Designing a minibinder against an Anaerofustis acyl-CoA thioester hydrolase

The binder covers an exposed strand of the target, a neighboring helix and the loops beside them. The target is a YbgC/YbaW family acyl-CoA thioester hydrolase from Anaerofustis, and the binder is an 85-residue miniprotein. All structures and effects on binding here are computed predictions, not laboratory measurements.

Target sequence: MKDYEHKARYHETDKMGIIHHSNYIKWYEDARINFMDILGISYKKMEEAQIISPVLEVRSEYKNMVYFDDTVIIHVDIVKYNGIRLELKYIITNKESGEIVNIGYSKHCFLHNGKIINLKKHAPNFHEMFLNASKSI

Starting binder: GETYKLVLRYKGNTIADFEFDENGNLLSTRLRAAGLGDEDLANVAAAEKKVLKNDYVIEAASDGISEEFFEYAKSEIEEFLSIFQ

Folding the sequences together gives this model.
Amino acid sequence: MKDYEHKARYHETDKMGIIHHSNYIKWYEDARINFMDILGISYKKMEEAQIISPVLEVRSEYKNMVYFDDTVIIHVDIVKYNGIRLELKYIITNKESGEIVNIGYSKHCFLHNGKIINLKKHAPNFHEMFLNASKSI
Amino acid sequence: GETYKLVLRYKGNTIADFEFDENGNLLSTRLRAAGLGDEDLANVAAAEKKVLKNDYVIEAASDGISEEFFEYAKSEIEEFLSIFQ
């Protein structure tokens, strides 16, 4: 499974060419979408089944700076899945140096018609895919 | 190192916290979807956007924060949150 790559853009930087801290949250989203696509559990497929998965919480830990034109590699891990809650971890490294620049965490639930559901009961096919992905790590 | 914490509060709820080192570098951020209704779970981005359009408070959440440091940290937080506006 190939990790997500992002090349830091000029508009993501401050006057000193350092990536502004808030951009990591957007990078988590991009990496998460890519990760779900690779698993075969795209957000598009879930939406077609009238399931959405909002981000209930995000946490970012800033370890090293990222500069304009740096390339980062974002590795996504499932650290918790039980059918009702999904928790992900994001490890962001500088591609050239190998240094960890950021560690992120996000928490999610699953909704159908605005109500929290358990995928094991509501959408067993998606449940099995998440469950299998959580065990292969 | 000494660390200093500030929080973003809206209607009695802490919806974000920010941790700085003593030199003013941001160490970590946590953002939460505000539980604005029992049945409505909002995405973090939508929650922050709603809060920023209304009355919110940025407060010191740890001891030892000088007025000068607080104003610096508040400015940094407001810049961070501008992505949700």

Binder residues 27 to 33 pair backbone to backbone with target residues Leu56 to Tyr62, while the binder's second helix lies against target His20, His21, Ser22, Ile25 and Lys26. Each trial changes the working design, meaning the best binder so far, and is judged against it.

1. Binder Leu41 touches target Leu56 and Ile116, and binder Phe80 touches target His21, Ser22 and Ile25. What's the binding verdict on L41F with F80Q? Unfavorable: weaker predicted binding. The new phenylalanine finds no lasting contact, while the glutamine touches target His20 and hydrogen-bonds to His21. Lost hydrophobic contact at either site could be responsible.

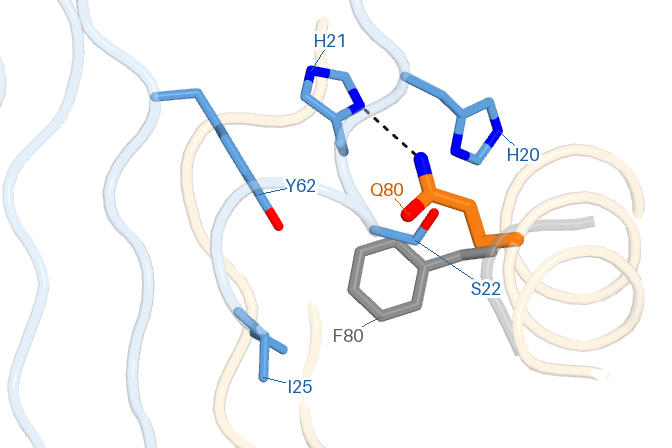
F80Q near target His20, His21, Ser22 and Ile25, with the old side chain gray, the new one orange and target residues blue. The close-ups each come from a single predicted structure, whose polar contacts are dashed; only those that persist from model to model count as bonds in the text.

2. Binder Leu31 rests against target Ile25 and Val58, binder Arg32 forms a salt bridge with target Glu57, and binder Glu79 touches target His20. Good or bad for binding: L31Q, R32Y and E79Q? Bad, the model predicts. Both glutamines lose their predecessors' packing, and the tyrosine meets Glu57 without a complementary charge. A polar side chain probably suits the greasy patch at Val58 poorly.

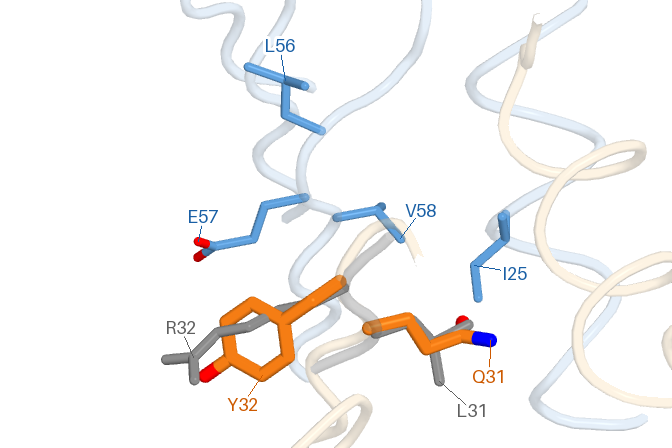
L31Q and R32Y beside target Ile25, Glu57 and Val58.

3. Binder Arg32 pairs with target Glu57, binder Ala33 touches target Leu56, and binder Phe80 covers the target helix. True or false: combining R32F, A33M and F80L strengthens binding. False; predicted binding gets much weaker. The methionine adds contact with target Val55, but binder Val44 loses its hold there, suggesting crowding. The salt bridge at position 32 also goes, and the leucine reaches only target His21.

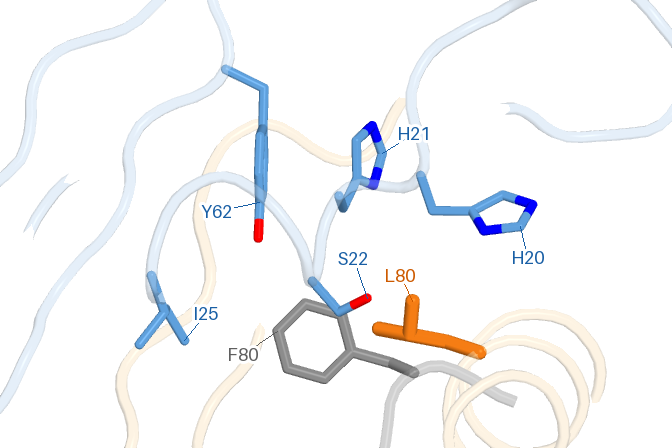
F80L beside target His21, Ser22 and Ile25.

4. Binder Leu26 touches target His21 and Tyr62, while binder Ala42 grazes target Pro54 and Val55. What's the verdict on L26V with A42V? Unfavorable: binding is expected to weaken. Valine keeps the same partners at position 26 and has no stable partner at 42. These small differences do not clearly explain the result.

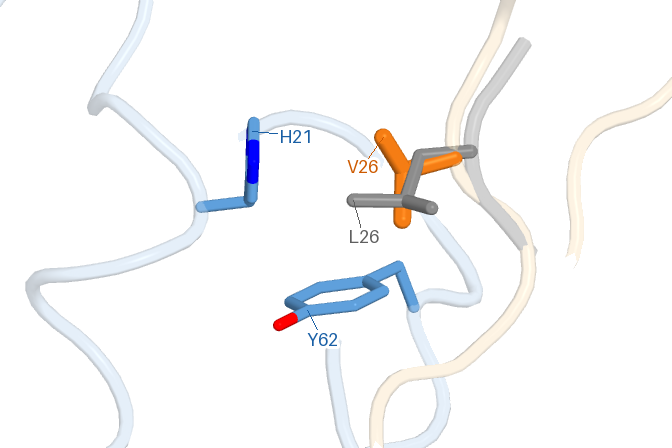
L26V beside target His21 and Tyr62.

5. Binder Thr29 hydrogen-bonds to target Tyr62, and binder Arg32 pairs with target Glu57. Good or bad for binding: T29L with R32K? Very bad, by prediction. The leucine lies against target Ser60 and Tyr62 but cannot replace the hydroxyl's hydrogen bond, and the lysine forms no salt bridge. Binder Val44 also lets go of target Val55. Any of these losses may contribute.

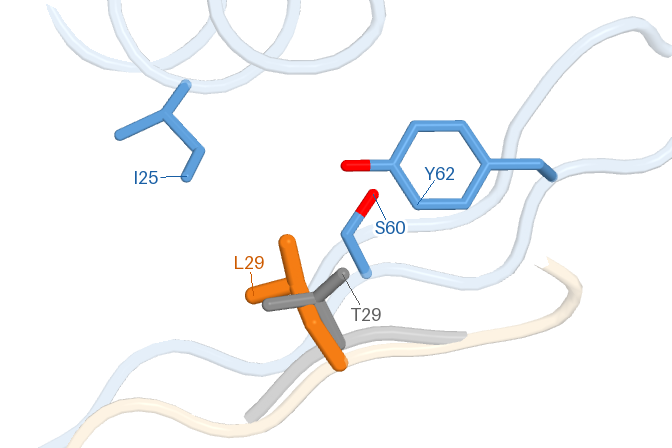
T29L near target Ile25, Ser60 and Tyr62.

6. Binder Leu26 sits against target His21 and Tyr62, and binder Leu31 against target Ile25 and Val58. True or false: L26F with L31F strengthens binding. False; modelled binding gets weaker. Position 26 keeps its partners, but the ring at 31 no longer packs against Val58, and binder Val44 loses its backbone bond to target Val55. Shape may matter here as well as hydrophobicity.

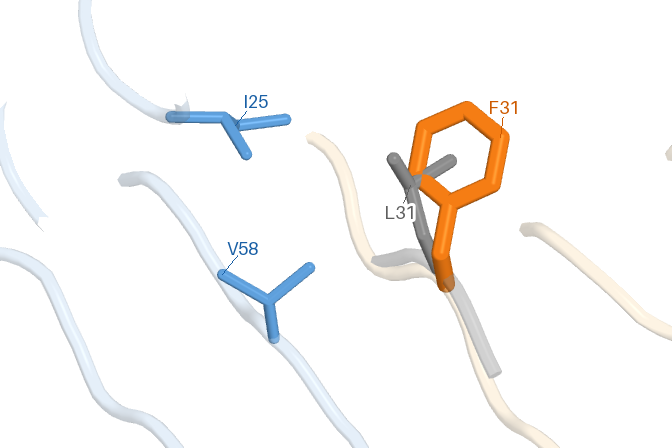
L31F beside target Ile25 and Val58.

7. Binder Arg30 forms a salt bridge with target Glu57, close to the positive target Arg59. Binder Leu26 touches target His21 and Tyr62, and binder Glu79 touches target His20. What's the verdict on L26M, R30K and E79T? Unfavorable: weaker computed binding. The methionine keeps the old contacts, but the threonine only brushes His20. The lysine loses the salt bridge while staying near Arg59, plausibly a poor trade.

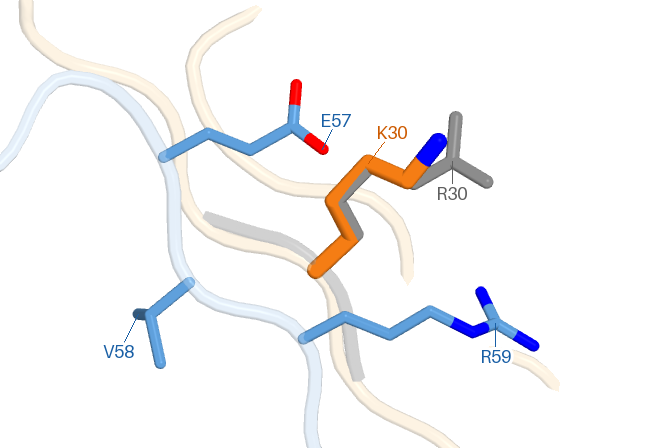
R30K near target Glu57 and Arg59.

8. Binder Arg30 pairs with target Glu57, while binder Glu39 skims target Gly114. Good or bad for binding: R30Y with E39P? Neither, the model predicts. The proline makes no lasting contact, while the tyrosine hydrogen-bonds to Glu57 and lies against target Arg59. Those contacts, with less charge repulsion, may offset the salt bridges lost at binder positions 30 and 32. The changes are not kept.

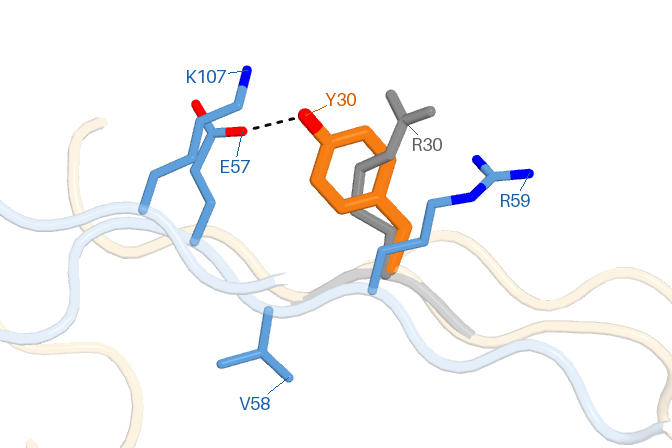
R30Y near target Glu57, Arg59 and Lys107.

9. Binder Asn43 lightly touches target Pro54 and Val55, and binder Ser82 has no regular target partner. True or false: N43D with S82K strengthens binding. True, predicted binding improves, and both changes enter the working design. The aspartate settles against Pro54 and Val55, and binder Ile83 gains contact with target Ile25. A closer-fitting loop is a likely reason, though the lysine could help without touching the target.

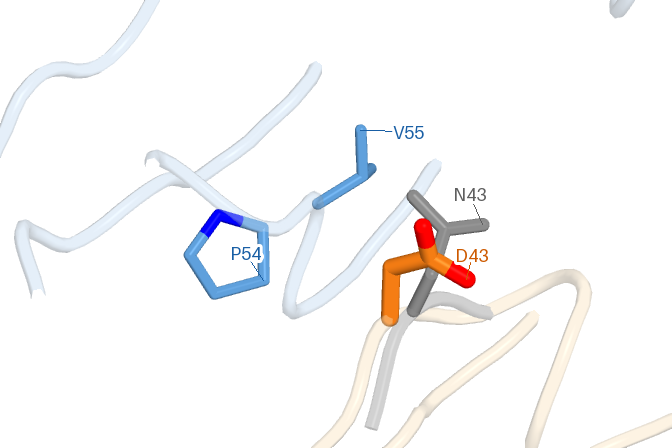
N43D beside target Pro54 and Val55.

10. Binder Ala42 grazes target Pro54 and Val55, while binder Tyr4 and Leu36 make no sustained target contact. What's the verdict on Y4L, L36V and A42L? Favorable: stronger predicted binding, so all three are carried forward. Binder Leu42 reaches target Pro54 and Leu111, and binder Asp43 gains a hydrogen bond to the target Val55 backbone. Covering this hydrophobic patch probably helps, although the other changes may act indirectly.

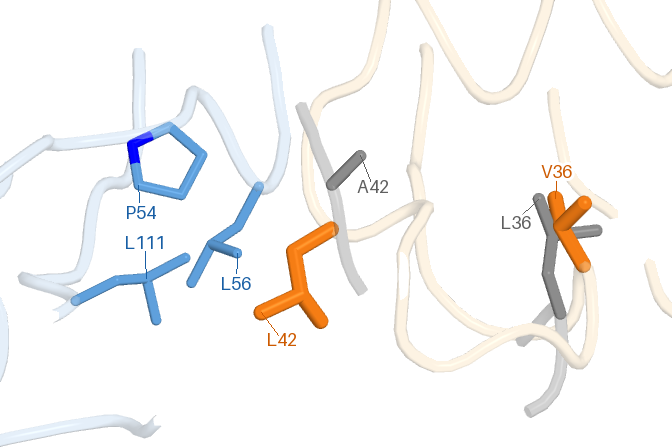
A42L and L36V with target Pro54, Leu56 and Leu111.

11. Binder Ile15 and Ala16, in the second strand, have no stable target contacts. Good or bad for binding: I15L with A16G? Neither good nor bad, by prediction. Their replacements do not engage the target either, which probably explains it, and the working design stays as it is.

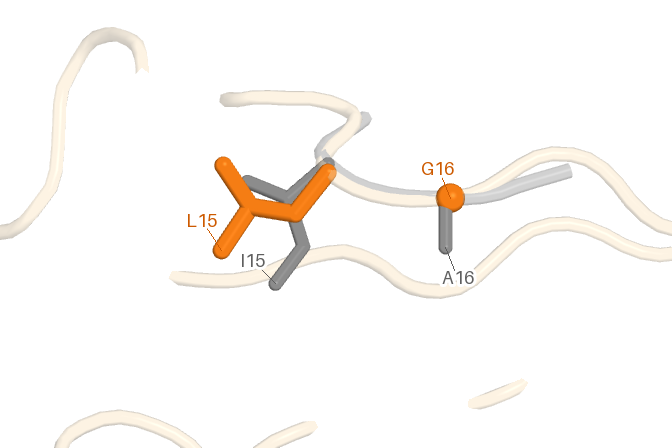
I15L and A16G, with no target residue close enough to draw.

12. Binder Ala33 touches target Leu56, binder Leu42 covers target Pro54 and Leu111, and binder Glu2 lies off the interface. True or false: combining E2K, A33I and L42K strengthens binding. False; computed binding gets far weaker. The isoleucine touches target Val55 and Val58, neither lysine engages the target, and binder Asp43 loses its contacts. Uncovering the hydrophobic patch and adding bulk at 33 are both plausible causes.

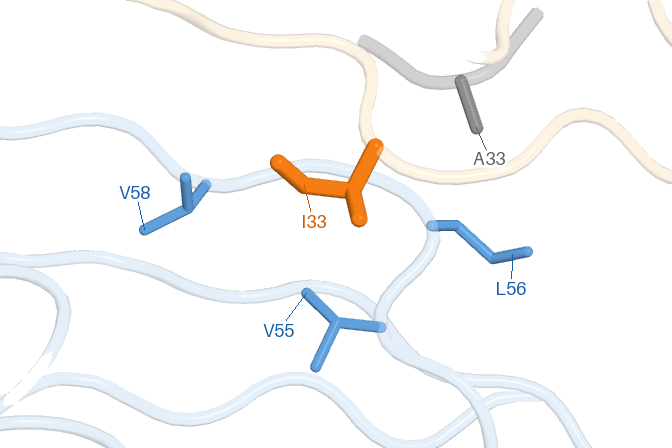
A33I near target Val55, Leu56 and Val58.

13. Binder Arg30 and Arg32 both form salt bridges with target Glu57. What's the verdict on R30K with R32E? Strongly unfavorable: much weaker predicted binding. The model cannot place this binder reliably, so its contacts are unknown. Repulsion between the new glutamate and Glu57 is a reasonable guess.

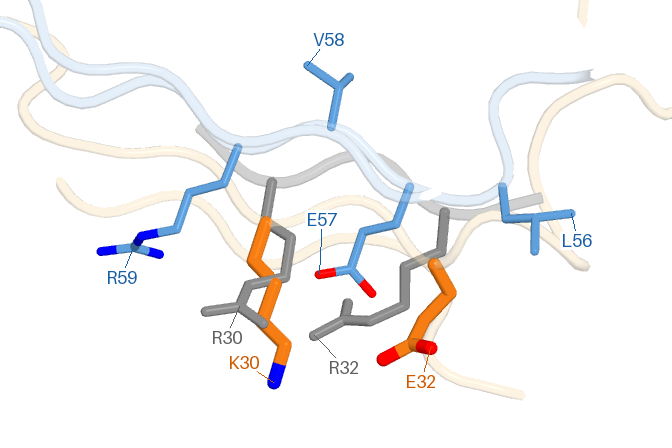
R30K and R32E, overlaid on the earlier design's pose, near target Glu57 and Arg59.

14. Binder Asp43 touches target Pro54 and bonds to the backbone of Val55, while binder Asp63 has no regular target partner. Good or bad for binding: D43N with D63E? Bad, the model predicts. The asparagine only brushes those target residues, and position 63 stays uninvolved. Together with trial 9, this points to a benefit from aspartate at 43, though neither trial isolates it.

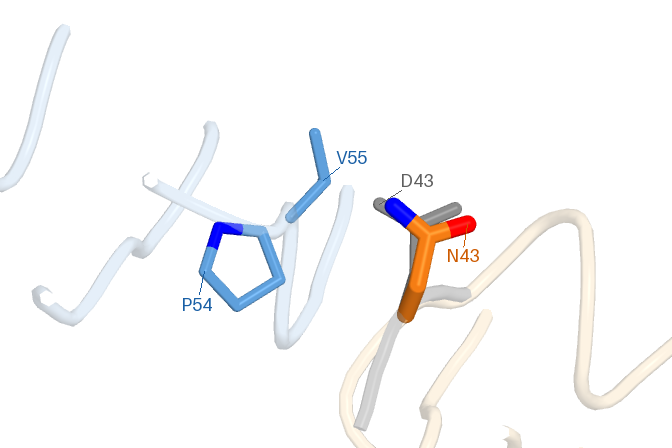
D43N beside target Pro54 and Val55.

15. Binder Glu2, Asp17 and Glu71 sit in a loop, a strand and a helix, none in steady contact with the target. True or false: combining E2K, D17E and E71K strengthens binding. False; predicted binding is essentially unchanged, and none is kept. The replacements also stay off the interface, which suggests E2K is not the main problem in trial 12.

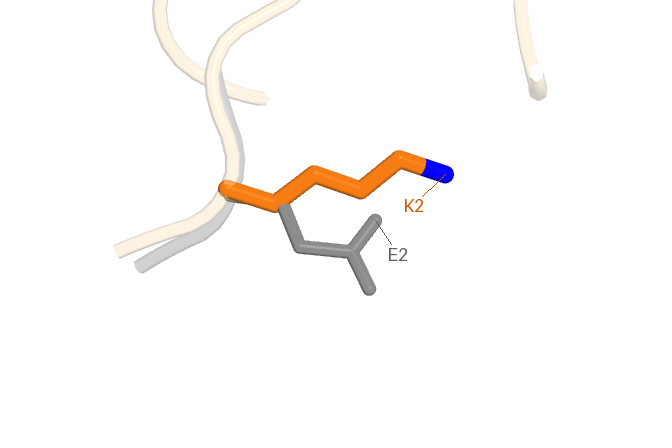
E2K, with no target residue near enough to show.

16. Binder Arg30 touches target Glu57 and Arg59, and binder Leu31 rests on target Val58. What's the verdict on R30E with L31H? Strongly unfavorable: binding is expected to weaken greatly. The glutamate gains a salt bridge to Arg59 but sits near the negative Glu57. The histidine packs against target Ile25 instead of Val58, and binder Asp43 slips off target Pro54. Repulsion and poorer fit may both contribute.

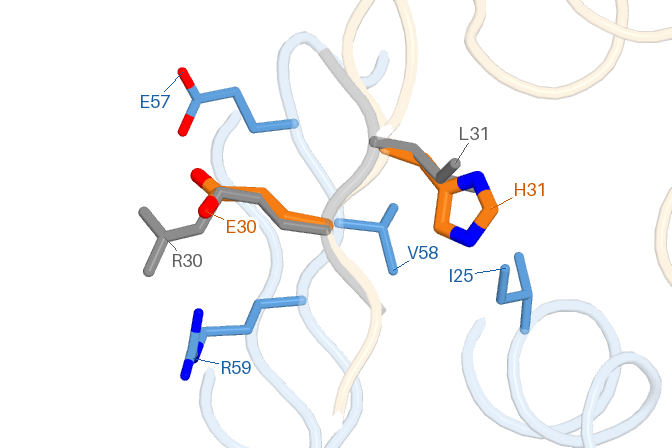
R30E and L31H near target Ile25, Glu57, Val58 and Arg59.

17. Binder Leu31 touches target Val58, binder Ala33 touches target Leu56, and binder Phe80 touches target His21 and Ser22. Good or bad for binding: L31M, A33V and F80L? Very bad, by prediction. Positions 33 and 80 keep their partners, but the methionine loses the packing on Val58, and binder Asp43 and Val44 lose their hydrogen bonds to target Val55. As in trials 3 and 12, extra bulk at 33 may unsettle that neighboring segment.

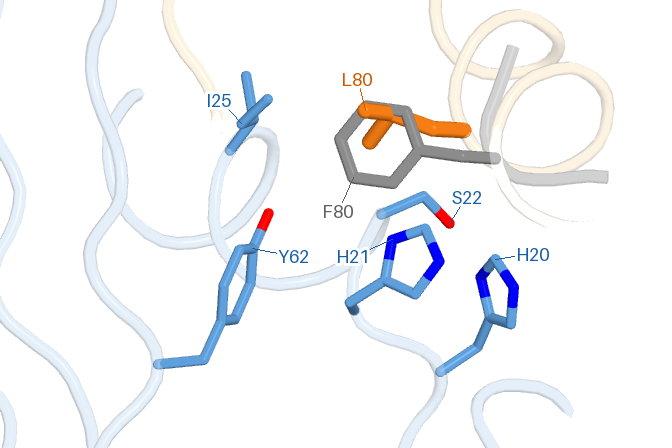
F80L near target His20, His21, Ser22 and Ile25.

The best design overall comes from trial 10 and carries Y4L, L36V, A42L, N43D and S82K. It is predicted to bind better than the starting binder, and its interface is modelled with confidence.

Final binder: GETLKLVLRYKGNTIADFEFDENGNLLSTRLRAAGVGDEDLLDVAAAEKKVLKNDYVIEAASDGISEEFFEYAKSEIEEFLKIFQ

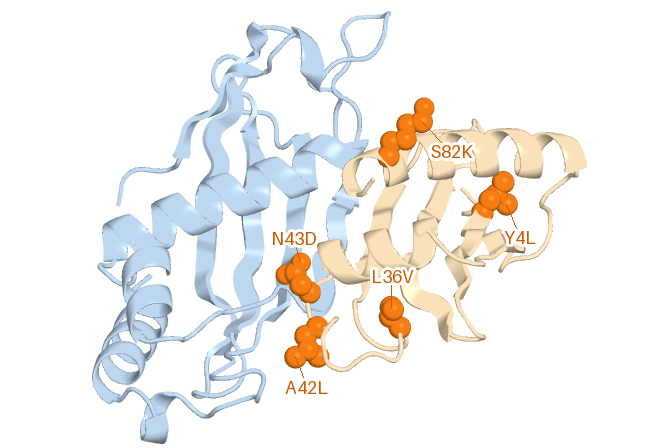
The final complex, with the target pale blue, the binder pale orange and side chains that differ from the start as orange spheres.

The predictions favor a binder that pairs with the target strand and holds the surface on either side. Because every trial combines changes, the preferences at single positions are inferences. Along the binder strand, they favor threonine at 29 to hydrogen-bond with target Tyr62, leucine at 31 against target Val58, and arginines at 30 and 32 facing target Glu57, although tyrosine appears tolerable at 30. Just beyond, position 33 is best left a small alanine.

On one side, the predictions favor binder Leu42 over target Pro54 and Leu111, with binder Asp43 and Val44 bonded to the target Val55 backbone. On the other, they favor keeping the hydrophobic binder residues Leu26, Phe80 and Ile83 against the target helix. They argue against acidic side chains facing target Glu57, bulk at binder position 33, lysine at 42 and the replacements tried at 31 and 80, and they show little to gain from changes confined to positions off the interface.